# A nanobody against rare lipoprotein A

The starting design is a nanobody (VHH) whose CDR loops sit across helices, a strand edge and a loop of rare lipoprotein A from Enterobacterales. All structures and binding effects here are computed, not measured, and may be mistaken.

Target sequence: MSAPAAAASGRFVVQVGAVSDQTRAQQYQQRLSQQFSVPGRVIQNGAVWRIQLGPFASKAEASALQQRLQTEAQLQSFIASAQ

Starting design: QVQLQESGGGLVQTGGSLRLSCKASGRTFDLFRMAWSRQAPGKQREFVASIQFINDRAYYSGSVKGRFTVSRDNAKETVYLQMNDLKPEDSAVYYCAANDLTNLGPKLSSYDYWGRGTQVTVSS

This is the structural model for those sequences.
């Protein structure tokens, strides 16, 4: 696979959760990325692993994903900077 | 396969409390959400409460909000339903259910794994 970072560039992420087990975080991220056809990542923050989808180039794309997450999986999320 | 086993049902007086437990065993690593439902004789099975493992968020039906609390322990394989201020209309068979990463939908029809149920009877 060529550079995934180049294919995943953007300024916004959608954070869907955080869990203490890295493997479980990766499984959640991979399944959600598959379900919603979006890239994603897990990022360590102290004792937890944040689960993020994206990045997206526009806030509109991130918001559209938020609505799909709520409707299809009852997942509240928030939009953050990809940094 | 995932197996679910409920416990903690019984007979209690109006205004009393019960705590139900649901232990999941088997291939539990992929579990996404666990839920409680209930069914009284002659009524449709109804959603009671759920908890999502990705973010620990709990959801409640309007009829139980403020009286019931769903939680899970640190092992993440057991979910509890604390039922306070019980009323006769809470009498039902209570079922534990779970879905995994293959079906993320929130409706009861999205749950592939079900327990055998535990009876809760609230008397006057």
């Amino acid at each position: 696979m060529s550079a995934p970072a180049a294919a995943a560039s953007g300024r916004f992420v959608v954070q869907v959760g955080a869990v203490s087990d890295q493997t479980r975080a990766q499984q959640y991220q991979q399944r959600l990325s598959q379900q919603f056809s979006v890239p994603g990542r897990v990022i360590q923050n102290g004792a937890v692993w944040r689960i993020q989808l994206g990045p997206f180039a526009s806030k509109a794309e991130a918001s559209a994903l938020q609505q799909r997450l709520q409707t299809e999986a009852q997942l509240q999320s928030f939009i953050a900077s990809a940094q | 396969q995932v197996q679910l086993q409920e416990s903690g049902g019984g007979l209690v007086q109006t205004g009393g409390s019960l705590r139900l437990s649901c232990k999941a065993s088997g291939r539990t690593f992929d579990l996404f959400r666990m839920a409680w439902s209930r069914q009284a004789p002659g009524k449709q099975r109804e959603f009671v409460a759920s908890i999502q493992f990705i973010n620990d968020r709990a959801y409640y039906s309007g009829s139980v909000k403020g009286r019931f609390t769903v939680s899970r322990d640190n092992a993440k394989e057991t979910v509890y339903l604390q039922m306070n201020d019980l009323k006769p209309e809470d009498s039902a068979v209570y079922y534990c259910a779970a879905n995994d990463l293959t079906n993320l939908g929130p409706k009861l029809s999205s749950y592939d794994y079900w327990g055998r149920g535990t009876q809760v009877t609230v008397s006057s």

Numbering runs sequentially along each chain, without an antibody scheme. In CDR1, F29 lies against target T23, R24 and Q27, and F32 against target Y28 and L75. In CDR2, I54 nestles among target V16, Y28 and I51, pairing backbones with target A18. In CDR3, L101 and L104 meet target R31.

## CDR1 and CDR3 along the helices

Trial 1 makes F29S and T102S, and the predicted verdict is unchanged binding. Serine gives up the ring's packing on target T23, R24 and Q27 but keeps the backbone hydrogen bond to R24, suggesting that the ring is dispensable. Binder position 102 only grazes target R31 either way. The starting design remains the running best.

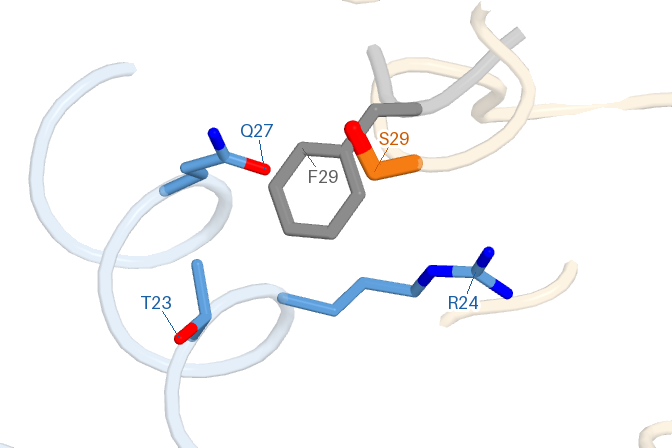
F29S beside target T23, R24 and Q27, with the old side chain gray, the new one orange and the target blue. Only one of the repeated predictions is pictured each time, with dashes for its possible hydrogen bonds; the text counts only contacts that most of the models share.

Trial 2, T28K with L104W, is classed by prediction as strongly affinity-reducing. Binder position 28 still only brushes target R24. Tryptophan leaves target R31 for L32, Q35, F36 and A73, while binder F29, F32 and Q52 lose contacts. The large ring may gain its packing by displacing its neighbours.

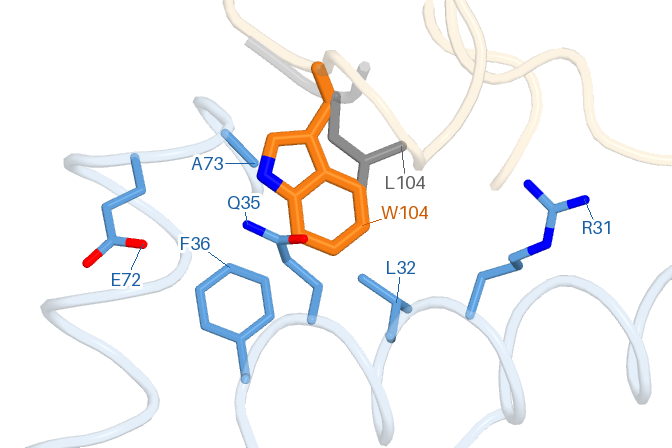
L104W among target R31, L32, Q35, F36 and A73.

In trial 3, the F32M, L104M variant is predicted to bind more weakly than the running best. Binder M32 keeps target Y28 but loses L75, and binder M104 shifts from target R31 to L32. Methionine is hydrophobic but flexible, so shape may matter here as well.

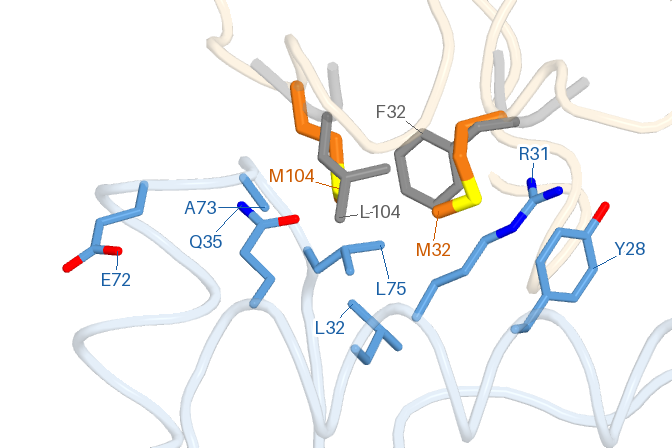
F32M and L104M near target Y28, R31, L32 and L75.

In trial 4, F29D with F32N is expected to disfavor complex formation by a wide margin. Binder D29 retains only the backbone bond to target R24, and binder N32 touches target Y28 without L75. Binder Q52 also loses its hydrogen bonds. A polar amide is probably a poor cover for the target's leucine.

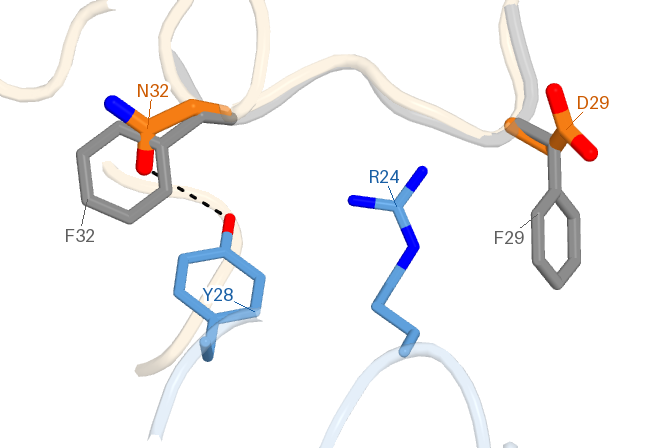
F29D and F32N by target R24 and Y28, with the old binder laid onto the new pose.

Trial 5 puts T28S and G105W on the binder, and predicted affinity falls below the running best. Binder position 28 stays marginal, while W105 now rests against target E72. The added contact does not explain the decline; perhaps the loop needs glycine's flexibility.

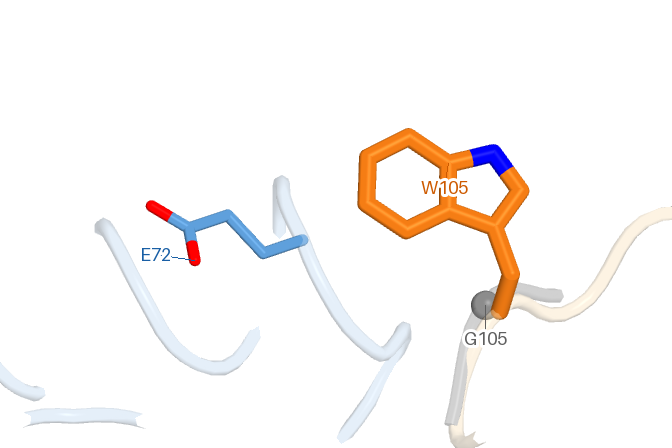
G105W beside target E72.

## CDR2 at the strand edge and neighbouring loop

For trial 6, F29S with Q52N, the predicted verdict is improved binding. Binder S29 again keeps just its backbone bond. The shorter N52 gives up hydrogen bonds to the backbone of target A73 and Q74, while binder N55 gains one to target V16, binder I54 reaches target L75, and binder F32 trades target Y28 for A73. CDR2 may be settling more comfortably, though neither substitution is tested alone. Both carry forward in the new running best.

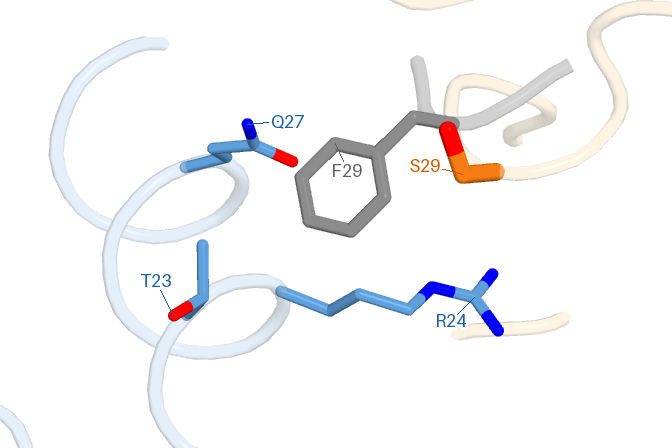
F29S against target T23, R24 and Q27.

Trial 7, I54T with T102P, is classed as sharply affinity-reducing in the model. Binder I54 had contacted target V16, Y28, I51 and L75, whereas binder T102 hardly touched the target. No reliable pose emerges. Threonine may be too small and polar for that patch, or proline may distort CDR3.

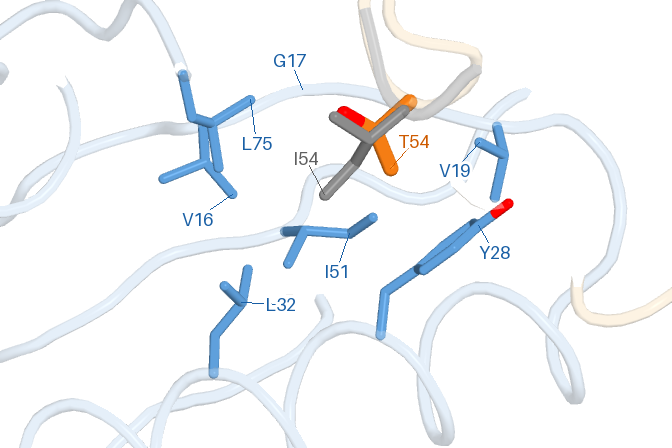
I54T laid onto the earlier pose, among target V16, Y28, I51 and L75.

In trial 8, the S29D, I54K variant is expected to bind far more weakly than the running best. Its placement is again uncertain, so new contacts cannot be read. Burying lysine's charge in isoleucine's hydrophobic site is a plausible cost, although the aspartate may contribute.

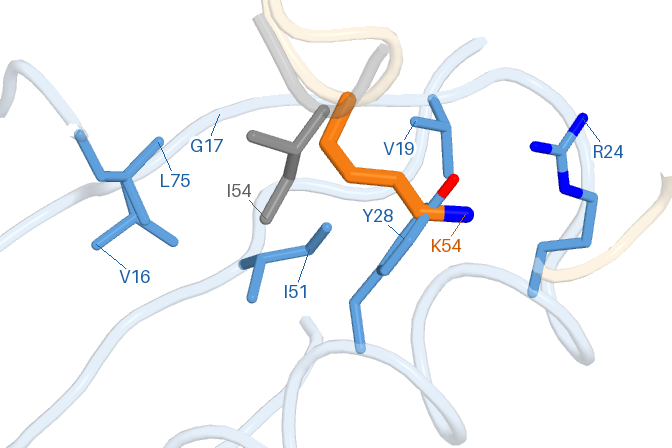
I54K laid onto the earlier pose, near target V16, Y28, I51 and L75.

## Around target R31 and A73

In trial 9, F32Y with L104S is predicted to disfavor complex formation heavily. Binder Y32 only skims target A73 and L75, where phenylalanine packed. Binder S104 replaces packing on target R31 and Q35 with a hydrogen bond to Q35, which may not repay the lost nonpolar contact.

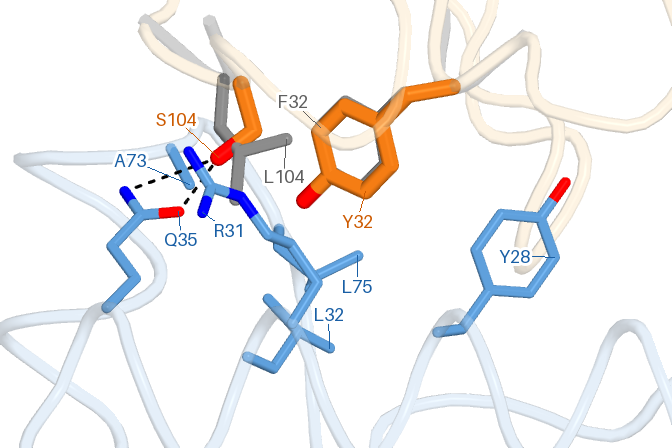
F32Y and L104S with target R31, Q35, A73 and L75.

Trial 10 puts R33T and L104Y on the binder, and computed affinity drops steeply. No dependable pose is found. Threonine is probably too short to reproduce arginine's hydrogen bond to the target A73 backbone, and tyrosine may crowd leucine's place against target R31 and Q35.

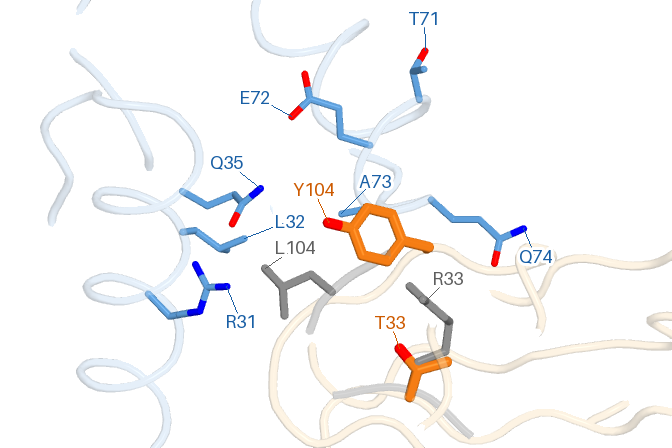
R33T and L104Y laid onto the earlier pose, by target R31, Q35 and A73.

For trial 11, D30G with F32Y, the modelled verdict is unchanged binding, and neither is kept. Glycine loses a faint contact with target Q27, and tyrosine exchanges packing for a hydrogen bond to the target A73 backbone. Since F32Y is tolerated here, L104S becomes the likelier cause of the loss in trial 9.

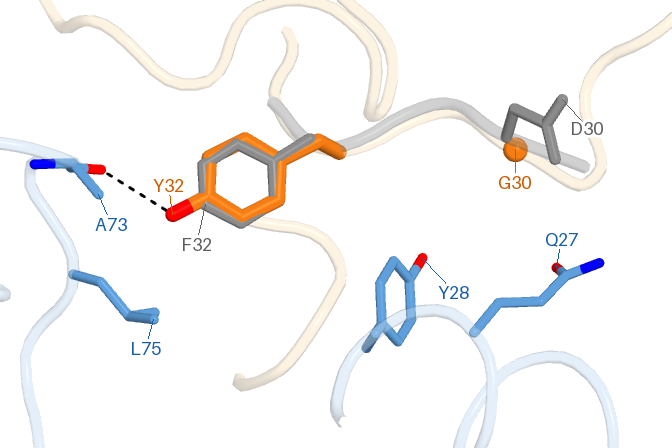
D30G and F32Y near target Q27, Y28, A73 and L75.

## The target's Q74 loop and Y28 helix

Trial 12, N52Y with N55S, earns a predicted classification of strongly affinity-reducing. Where binder N52 brushed target L75, tyrosine packs against Q74 and L75 and bonds to the A73 backbone. However, binder S55 loses asparagine's hydrogen bonds to the backbone of target V16 and Q76. Those bonds may matter more, or the ring may crowd binder I54 off target L75.

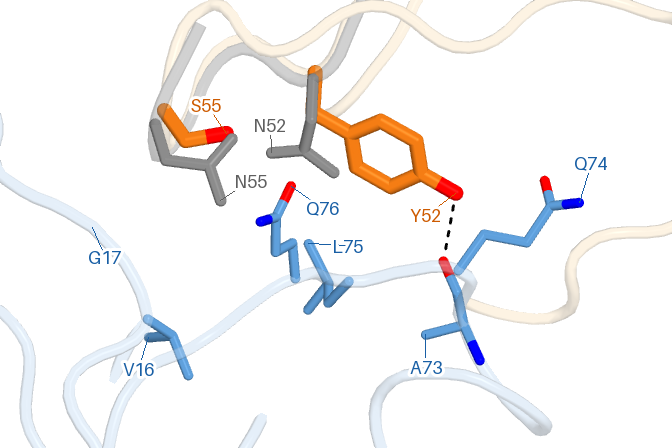
N52Y and N55S among target V16, A73, Q74, L75 and Q76.

In trial 13, the L31I, L104I variant is expected to bind on par with the running best, which stays. Binder position 31 bonds to target Y28 through its backbone, which isoleucine does equally well. Binder I104 still lies against target R31 and Q35, consistent with a preference for a medium, branched hydrocarbon.

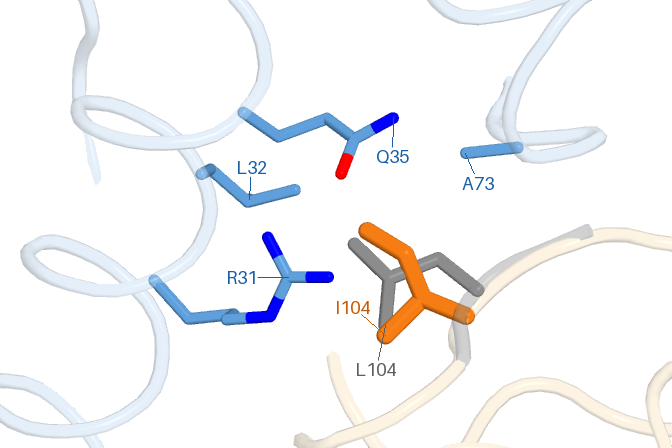
L104I beside target R31, L32, Q35 and A73.

In trial 14, F53L with L101Q is computed to disfavor complex formation severely. Binder position 53 makes only glancing contacts either way. Binder Q101 loses leucine's packing on target Q27 and its backbone bond to target R31, and binder N55 lets go of target V16. Polarity at 101 may be responsible, though F53 could also support the binder's own loop.

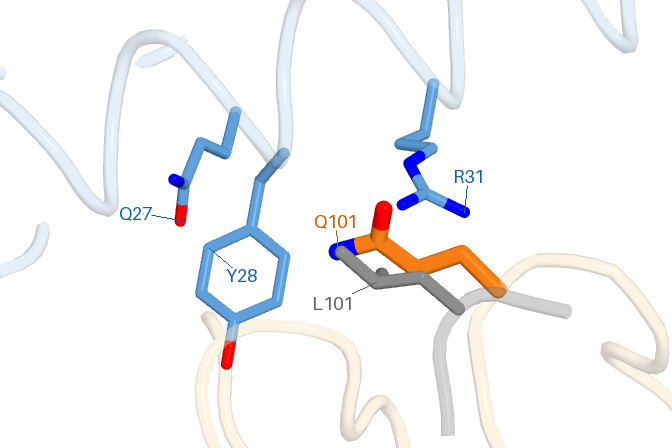
L101Q against target Q27, Y28 and R31.

Trial 15 puts N52D and Y59N on the binder, and expected affinity decreases. Binder position 52 remains in light contact. Binder Y59 had hydrogen-bonded to target Q70 and leaned on Q74, and asparagine seems too short for either role. The new negative charge may also carry a cost.

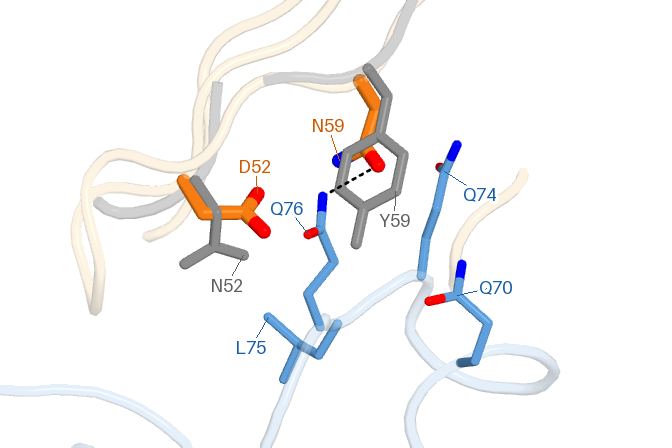
N52D and Y59N near target Q70, Q74, L75 and Q76.

For trial 16, S29L with D30N, the computed verdict is unchanged binding, and neither is kept. Leucine adds packing on target R24 and Q27, while binder position 30 still grazes target Q27. As in trial 1, side-chain packing here appears to be worth little.

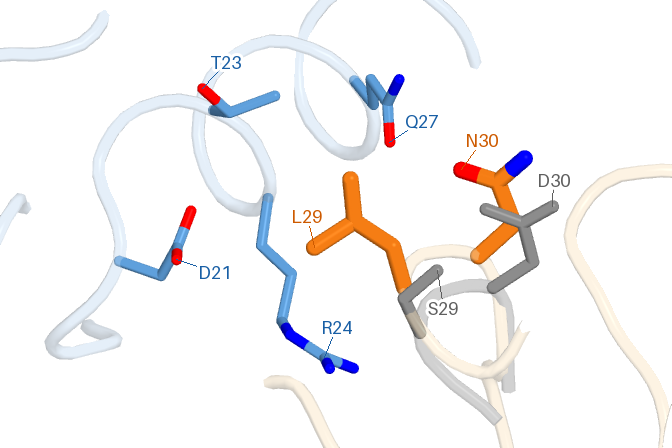
S29L and D30N by target D21, T23, R24 and Q27.

Trial 17, S29D with L101D, is classed by prediction as affinity-reducing. Both positions keep their backbone bonds, but binder D101 no longer packs against target Q27 and Y28. Even next to the target's positive R31, a carboxylate seems not to replace leucine's nonpolar surface, though S29D may share the blame.

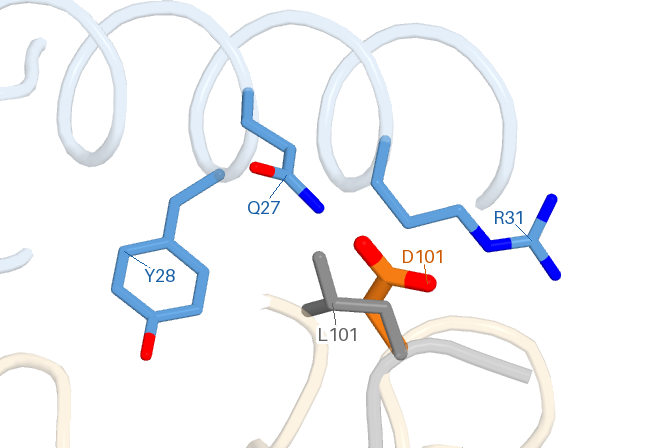
L101D beside target Q27, Y28 and R31.

## The rim of the interface

In trial 18, the R57G, N99Q variant is predicted to bind more strongly than the running best. Glycine removes arginine's hydrogen bond to target Q76, and binder position 99 has no lasting target contact before or after. Elsewhere, binder T28 gains a backbone bond to target R24, and binder N52 packs against target L75. Contacts at the substituted sites do not explain the gain. Both substitutions carry forward.

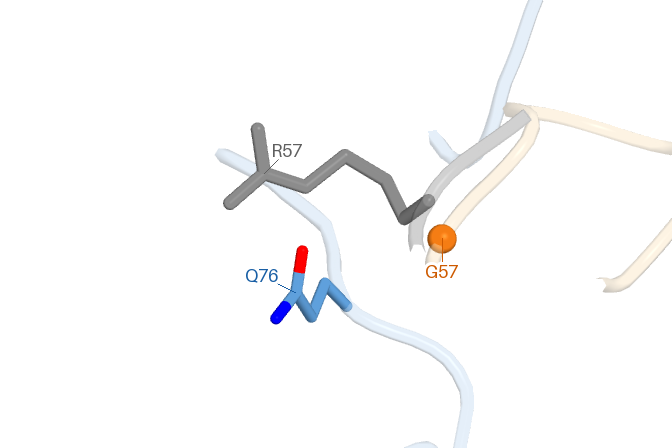
R57G beside target Q76.

In trial 19, L31F with N103S is expected to leave complex formation unaffected. Binder F31 keeps the backbone bond to target Y28, and binder S103 loses only a fleeting touch on target R31. Neither side chain appears to bear much load, and the running best stands.

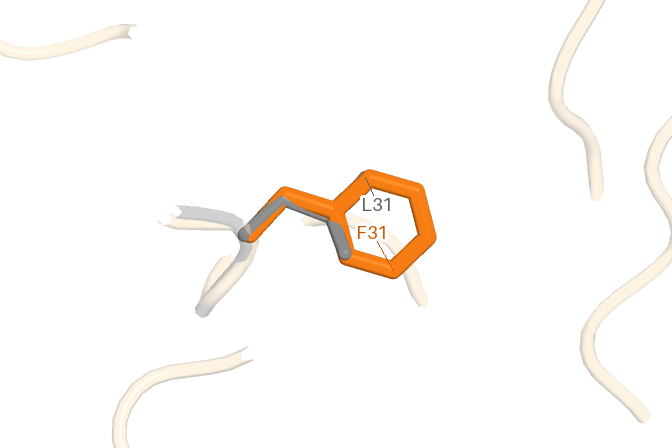
L31F, with no target residue near enough to draw.

## The whole interface

The best design overall carries F29S, Q52N, R57G and N99Q. It is predicted to bind far better than the starting design, with a confidently modelled interface.

Final design: QVQLQESGGGLVQTGGSLRLSCKASGRTSDLFRMAWSRQAPGKQREFVASINFINDGAYYSGSVKGRFTVSRDNAKETVYLQMNDLKPEDSAVYYCAAQDLTNLGPKLSSYDYWGRGTQVTVSS

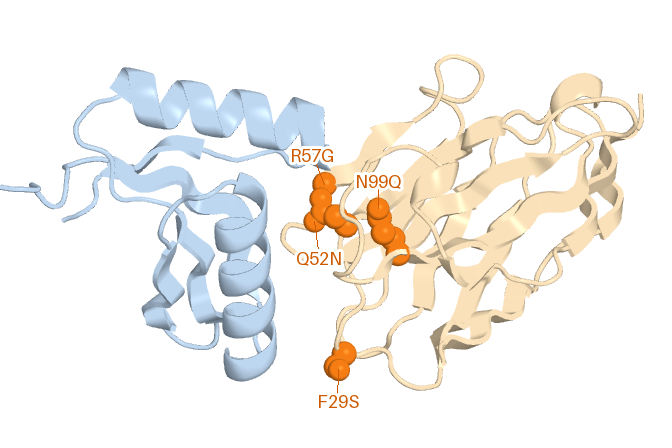
The final complex, with the target pale blue, the binder pale orange and side chains that differ from the start as orange spheres.

Because the substitutions come in pairs, the preferences of single positions are inferences. The predictions favor a hydrophobic centre on the binder: isoleucine at 54 against target V16 and Y28, leucine at 101 across target Q27, Y28 and R31, leucine or isoleucine at 104 against target R31 and Q35, and an aromatic ring at 32 near target L75.

Around that centre, they favor polar side chains with enough reach: binder R33 and N55 for the target backbone, and binder Y59 for target Q70. Asparagine at binder position 52 and glycine at 57, the latter alongside Q99, accompany the predicted gains. Binder positions 29 and 31 bond through their backbones and accept varied side chains, although aspartate at 29 appears only in variants predicted to bind more weakly.

The predictions argue against polar or charged replacements at binder positions 54 and 101, against serine, methionine or large rings at 104, and against adding bulk at 52 or 105 merely to make more contact.